Biochemist: The target is a nucleotidyltransferase family protein from Caulobacter: MTLDEALTKLRAAKPLLDRYGVARVGVFGSTARGEAGPDSDVDVLVEFAPEKHPGLDFFRLQDDLANVLASEIDLVTPDGLHRLVRDRVLREVAYA

The starting nanobody, numbered sequentially along its chain, is: EVQLVESGGGLVKPGGSLRLSCAASGFTLSSSSMAWFRQAPGKEREFVSAIKSPLQTLYADSVKGRFTISRDNAKNSLYLQMNSLRAEDTAVYYCARVVRDKVNGERVTQFYWGQGTLVTVSS

The predicted pose of the binder on its target:
């Protein structure tokens, strides 16, 4: 899946993302760098609204996005990333 | 056979600390996402924390800043360090293996549980 394909699908998924309280969504990793193969997982970063911390909904959102994108998804949040990699991820993320 | 065995529960005063352990057998713990849940008497089992990878963790709001999830791949074990314990943390704590599955072509996350370890926080 290309970066443009992933971003287009994430923009179309706005109603789903709104239901989960997602403020912003982006793509990073090999897809964002243009290095993804056809079977590569899509690395997705979500920023929840300040009052939302999803718990179980994190896993439900990951499943729902994988179904919508018809691709394997690795979902992350900025808060959940180890600080040693957070800055690199945030520098490369392409927001939908 | 796949097993998850929790230990380290006990009685502790408010403000105290405990470290829970979960020994995994029958699978490589680092190949799965792992989680902690808890169930207080008369309540539904609730999410506490998860580790998706060495670099991605999740916490329920009620435990953020107080609890730390970790794992030791050499011991095939998951841990929960619980600090600043409160009476409302009293519960049976369950280790869980988190499995991403497909049912009728759709992705579904499933949880497979250990037997639990009791934590009581009381004066």
């Amino acid at each position: 899946m290309t970066l443009d394909e992933a971003l287009t699908k994430l923009r179309a998924a706005k109603p789903l993302l709104d239901r989960y309280g997602v403020a912003r969504v982006g793509v990073f990793g090999s897809t964002a760098r243009g290095e993804a193969g056809p079977d590569s997982d899509v690395d997705v970063l979500v920023e929840f609204a300040p009052e939302k911390h999803p718990g179980l909904d994190f896993f439900r959102l990951q499943d729902d996005l994988a179904n919508v994108l018809a691709s394997e998804i690795d979902l992350v949040t900025p808060d959940g990333l180890h600080r040693l990699v957070r800055d690199r991820v945030l520098r490369e993320v392409a927001y939908a | 056979e796949v097993q998850l065995v929790e230990s380290g529960g006990g009685l502790v005063k408010p403000g105290g600390s405990l470290r829970l352990s979960c020994a995994a057998s029958g699978f490589t713990l680092s190949s799965s996402s792992m989680a902690w849940f808890r169930q207080a008497p008369g309540k539904e089992r609730e999410f506490v924390s998860a580790i998706k990878s060495p670099l991605q963790t999740l916490y329920a709001d009620s435990v953020k800043g107080r609890f730390t999830i970790s794992r030791d791949n050499a011991k095939n074990s998951l841990y929960l360090q619980m600090n600043s314990l409160r009476a409302e943390d009293t519960a049976v704590y369950y280790c869980a293996r988190v499995v991403r599955d497909k049912v009728n072509g759709e992705r579904v996350t499933q949880f497979y549980w250990g037997q639990g370890t009791l934590v009581t926080v009381s004066s």

Structural biologist: All the structures and outcomes here are model-based predictions, and none has been tested experimentally.

Biochemist: For the first trial, tell me whether the nanobody's Q56→L/R100→K variant gains or loses affinity for the target.

Structural biologist: Neither; predicted affinity is about unchanged. In CDR2, leucine 56 keeps the glutamine's contact with target V76 but not G80. In CDR3, lysine 100 still hydrogen-bonds to the backbone of target I73, and trades contact with target Q62 for a salt bridge to D74. The gains and losses may cancel, and the starting design remains the parent sequence.

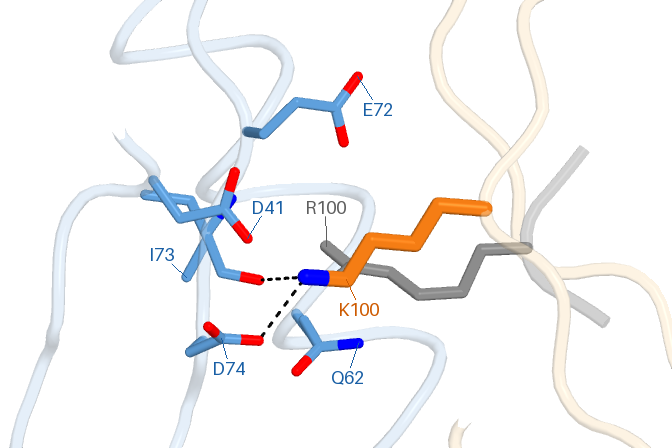
R100→K is shown with the old side chain in gray, the new one in orange, and target residues including Q62, I73 and D74 in blue. Here and below, any dashes link polar atoms that lie close in one sampled model; only those that persist from model to model count as bonds in the text.

Biochemist: What does A50→I/R107→N do to the strength of the complex?

Structural biologist: It is predicted to weaken it. Isoleucine 50 in CDR2 rests against target F59, as alanine does. In CDR3, asparagine 107 adds a hydrogen bond to target N67 but gives up the arginine's packing and salt bridge with E72. Either the lost charge pair or a poorly fitting isoleucine could be responsible.

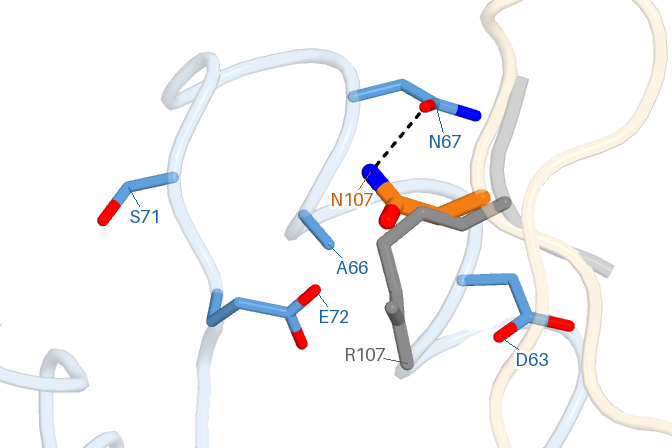
R107→N is shown beside target A66, N67 and E72.

Biochemist: Does K52→H/R107→N raise, lower or preserve binding?

Structural biologist: It preserves predicted binding. Lysine 52, in CDR2, bonds to target Q62, D74 and the L75 backbone. Histidine keeps only the Q62 bond, but touches target F59 as well as F58. Asparagine 107 again lacks the salt bridge to target E72, so that loss alone seems an unlikely explanation for the previous trial.

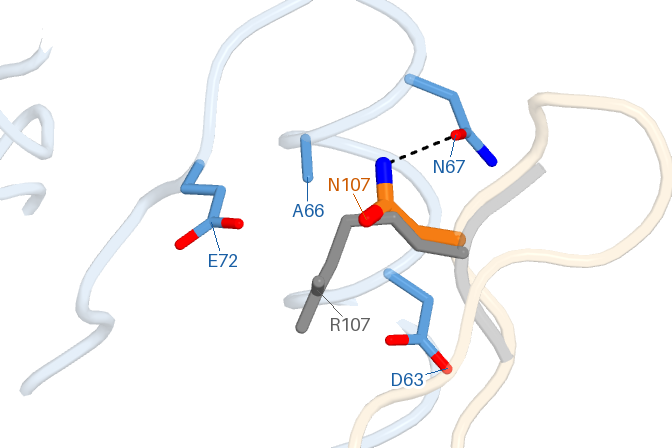
R107→N is shown with target D63, A66, N67 and E72.

Biochemist: How would you sort A50→F/L55→Q: stronger binder, weaker binder or no change?

Structural biologist: No change is predicted. Phenylalanine 50 keeps the contact with target F59. Glutamine 55, in CDR2, retains the leucine's packing and backbone hydrogen bond with target H82 and also reaches V85. Meanwhile, binder K52 loses its hydrogen bonds to target Q62 and L75, which may offset the added packing.

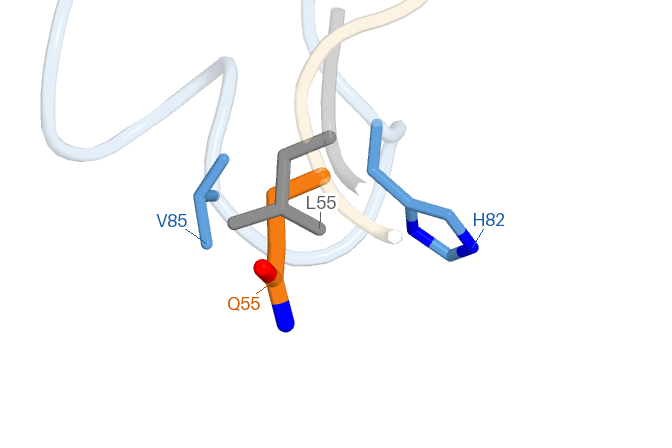
L55→Q is shown next to target H82 and V85.

Biochemist: Does V108→T help or hurt?

Structural biologist: Neither, in the model. This CDR3 residue only grazes target D63, whether it is valine or threonine. The two have similar shapes, and exchanging a methyl for a hydroxyl probably matters little at the fringe of the interface.

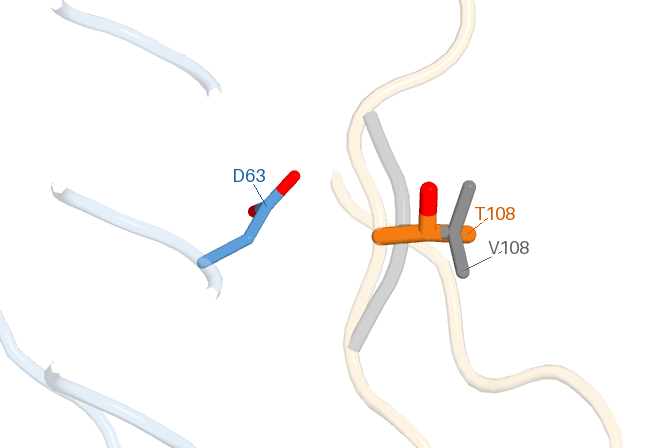
V108→T is shown near target D63.

Biochemist: Where does A50→I/K52→H land relative to the parent sequence?

Structural biologist: Far below it in predicted binding. In the parent, these positions touch target F59 and F58, and the lysine pairs with target D74. The variant cannot be placed reliably on the target, so it offers no contacts to explain the drop. Both trials containing isoleucine 50 fare poorly, whereas the larger phenylalanine is tolerated. That hints at trouble with branching close to the backbone, though neither trial isolates the isoleucine.

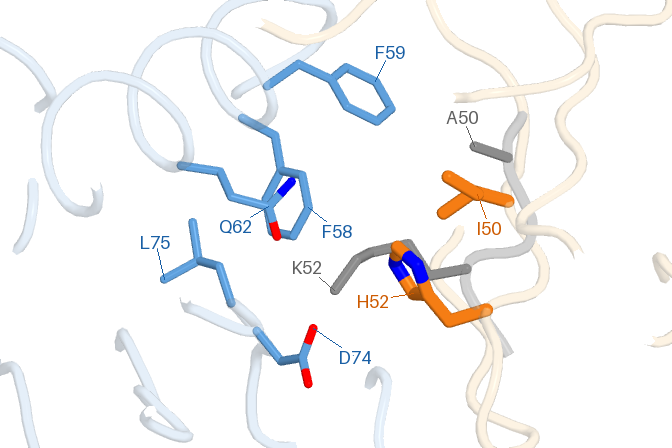
A50→I and K52→H are shown with target F58, F59, Q62 and D74.

Biochemist: Tell me whether A50→R/Q56→L gains or loses affinity.

Structural biologist: Neither; computed affinity stays about level. Arginine 50 reaches target F58 as well as F59, again suggesting that size alone is no obstacle there. Leucine 56 touches target V76 but lets go of G80. Elsewhere, binder R100 gains a salt bridge to target D41, while binder K52 loses its hydrogen bonds to target Q62 and L75.

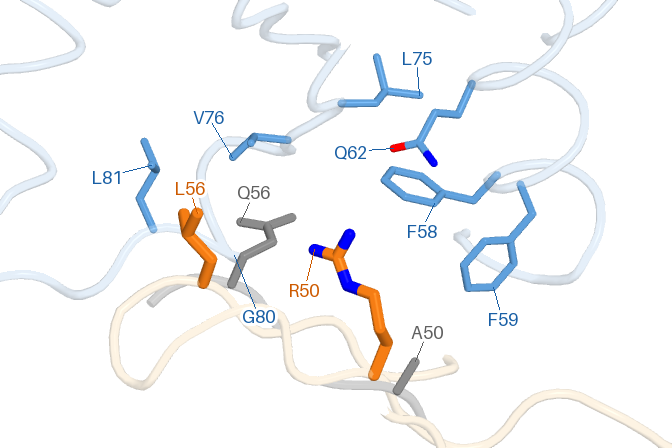
A50→R and Q56→L are shown among target F58, F59, V76 and G80.

Biochemist: What does T109→I do to the strength of the complex?

Structural biologist: It weakens the modelled complex. Threonine 109, in CDR3, lies against target F59 and hydrogen-bonds to D63 through both its backbone and its side chain. Isoleucine keeps the packing and the backbone bond, but has no hydroxyl to offer the carboxylate, a likely cost. Nearby, binder R107 also loses its backbone bond to target N67.

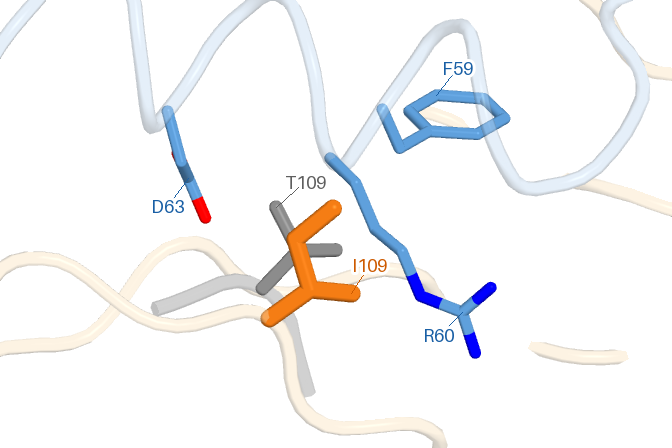
T109→I is shown beside target F59, R60 and D63.

Biochemist: Indicate whether R100→K/R107→F raises, lowers or preserves binding.

Structural biologist: It raises predicted binding, and this variant becomes the parent sequence. Phenylalanine 107 forgoes the salt bridge to target E72 but spreads across A66, N67, A70, S71 and E72, keeping the backbone bond to N67. Lysine 100 still holds the backbone of target I73, and now touches E72 and pairs with D41. A flat ring plausibly suits this patch where a target helix runs into a loop, but the gain belongs to the two mutations together.

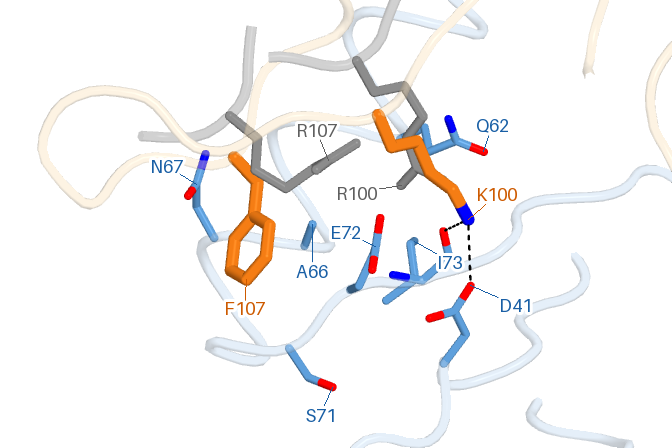
R100→K and R107→F are shown with target D41, A66, N67, S71, E72 and I73.

Biochemist: Which bin does K100→N/F107→S go in: stronger binder, weaker binder or no change?

Structural biologist: Weaker binder, by prediction. Asparagine 100 only brushes target Q62 and D63, losing the lysine's links to D41, E72 and I73. Serine 107 hydrogen-bonds to target D63 and keeps the backbone bond to N67, but the ring's broad packing is gone. Both replacements seem too short to cover this surface.

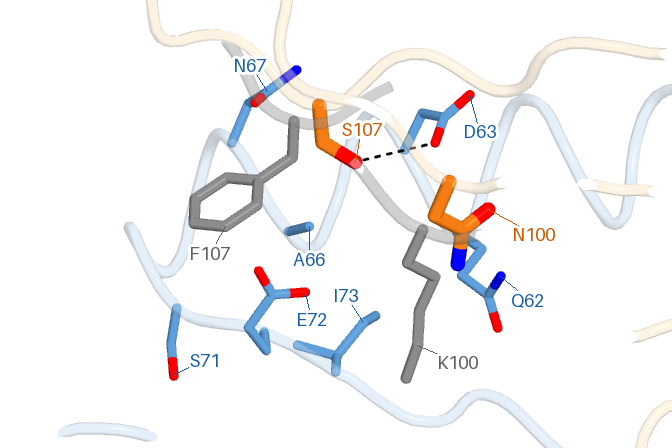
K100→N and F107→S are shown near target Q62, D63, N67 and E72.

Biochemist: Does K52→V/L55→Y help or hurt?

Structural biologist: It helps predicted binding, and both mutations are carried forward. Valine 52 gives up the lysine's polar bonds and sits against target F58 and F59. Tyrosine 55 keeps the backbone bond to target H82, while its packing shifts from H82 to V85. Binder K100 now takes over the salt bridge with target D74. That handover may let position 52 be nonpolar beside the aromatic rings without leaving the acid unpaired, although neither mutation is tried alone.

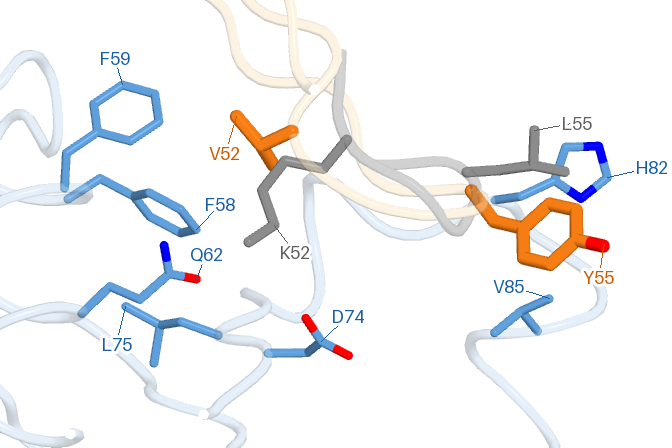
K52→V and L55→Y are shown with target F58, F59, D74, H82 and V85.

Biochemist: Where does L58→F/G105→N land relative to that new parent sequence?

Structural biologist: On par in the predictions, so it is not kept. The phenylalanine at binder position 58, in CDR2, touches target P54 in addition to target F58. In CDR3, glycine 105 skims target N67, and asparagine finds no consistent partner. The backbone bonds from binder Y55 and T57 to target H82 and G80 are lost, perhaps cancelling the extra packing.

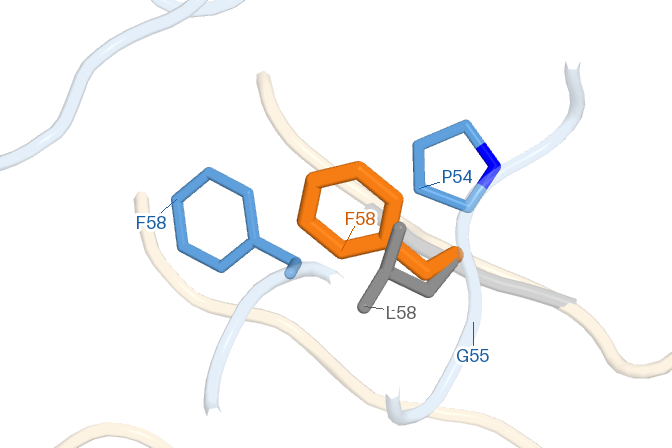
L58→F is shown near target P54, G55 and F58, with the old binder laid onto the new pose.

Biochemist: Does Q56→L on its own gain or lose affinity?

Structural biologist: It gains predicted affinity and joins the parent sequence. The glutamine it replaces touches target V76 and G80 and, in this background, hydrogen-bonds to T77. Leucine sacrifices that bonding but nestles among target F58, V76, G80 and L81, a largely hydrophobic patch that probably suits it better. The backbone of binder P54 also gains a hydrogen bond to target H82.

In the earlier paired trials, this leucine reaches only target V76 and brings no net gain. Its benefit therefore appears to depend on the surrounding sequence.

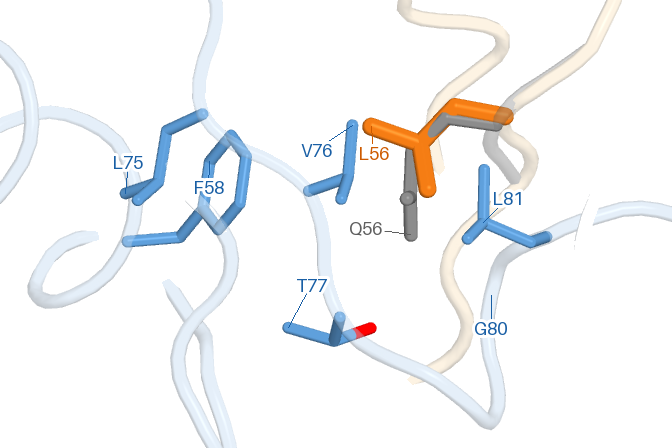
Q56→L is shown among target F58, V76, T77, G80 and L81.

Biochemist: What does Y55→H/F111→W do to the strength of the complex?

Structural biologist: Nothing notable is predicted. Histidine 55 reproduces the tyrosine's backbone bond to target H82 and its contact with V85. Tryptophan 111, in CDR3, keeps the phenylalanine's contact with target F59 and adds target L56, but binder F47 and T109 slip off target F59. The larger ring may simply redistribute the packing.

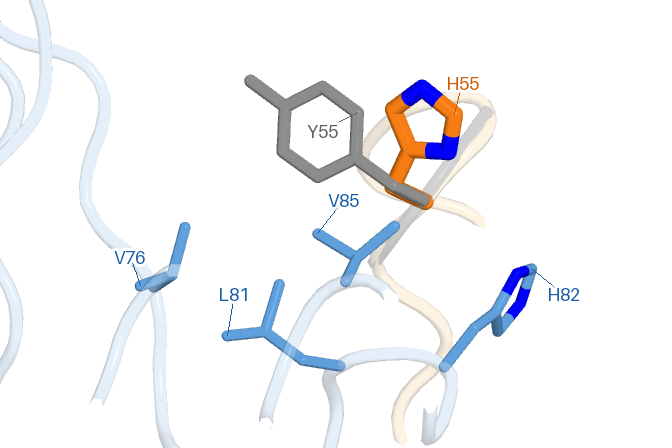
Y55→H is shown beside target V76, L81, H82 and V85.

Biochemist: Does F111→M raise, lower or preserve binding?

Structural biologist: It preserves computed binding, and the parent sequence stands. Methionine leans on target F59 as phenylalanine does, although binder F47 loses touch with that ring. Position 111 seems content with a sizeable hydrophobic side chain, aromatic or not.

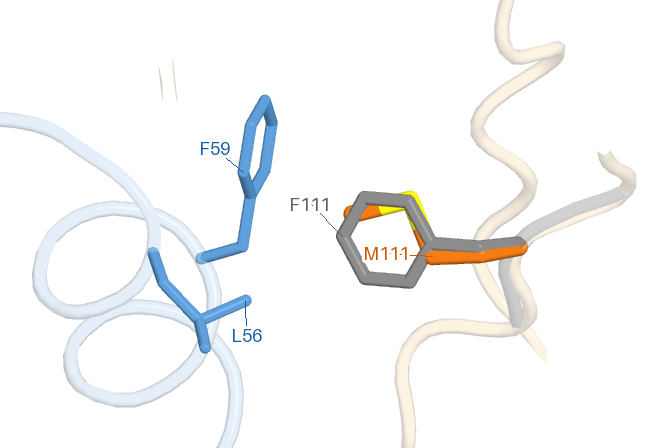
F111→M is shown with target L56 and F59.

Biochemist: Sort T109→K for me: stronger binder, weaker binder or no change?

Structural biologist: A weaker binder is expected. Lysine keeps the contact with target F59 and the backbone bond to D63, replaces the hydroxyl's bond with a salt bridge to D63, and hydrogen-bonds to Q62. However, binder K100 loses its hold on target E72 and the I73 backbone. The long, charged side chain may disturb the neighboring contacts by more than its own bonds repay.

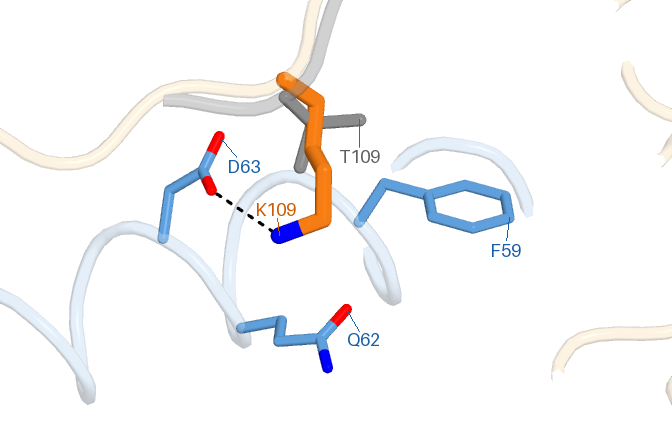
T109→K is shown next to target F59, Q62 and D63.

Biochemist: Does T109→W help or hurt?

Structural biologist: It hurts predicted binding badly. Tryptophan still touches target F59 and hydrogen-bonds to D63, but the threonine's backbone bond to D63 disappears. Farther away, binder F47, P54 and L56 lose their contacts with target F59, H82 and L81, respectively. The bulky ring probably shifts how the whole nanobody sits.

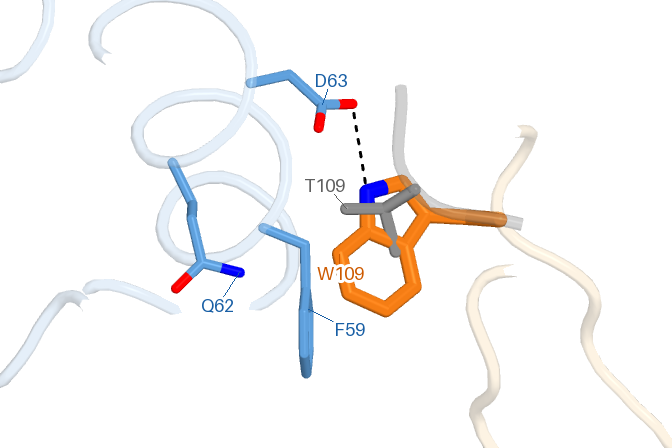
T109→W is shown next to target F59, Q62 and D63.

Biochemist: Which design comes out best overall?

Structural biologist: The one carrying K52→V/L55→Y/Q56→L/R100→K/R107→F, which has a confidently modelled interface and is predicted to bind far better than the start. Its sequence is: EVQLVESGGGLVKPGGSLRLSCAASGFTLSSSSMAWFRQAPGKEREFVSAIVSPYLTLYADSVKGRFTISRDNAKNSLYLQMNSLRAEDTAVYYCARVVKDKVNGEFVTQFYWGQGTLVTVSS

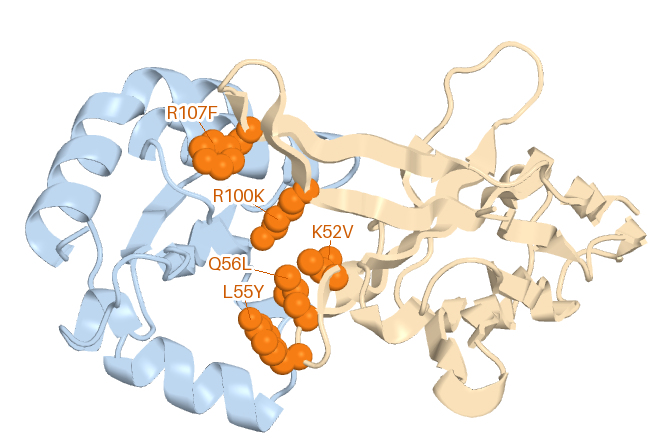
The whole final complex is shown with the target in pale blue, the binder in pale orange and the mutated side chains as orange spheres.

Biochemist: So what does this target want from a binder?

Structural biologist: The predictions favor hydrophobic cover for target F58 and F59, supplied by binder F47, V52, L56, L58, V98 and F111. In CDR2, they favor leucine 56 reaching target V76 and L81, in the company of valine 52 and a ring such as tyrosine or histidine at 55. Backbone bonds from binder positions 54, 55 and 57 fasten that loop to target H82 and G80.

In CDR3, they favor lysine 100, which reaches target I73 and D74, together with an aromatic ring at 107 lying across the target surface from A66 to E72. Position 109 does best as threonine, small and able to bond to target D63 through both hydroxyl and backbone. Binder positions 108 and 111 tolerate conservative changes.

The predictions argue against larger residues at binder position 109, especially tryptophan, against short polar residues at 100 and 107 together, and, less certainly, against isoleucine 50. They favor added packing or a new salt bridge only when the rest of the interface stays well seated.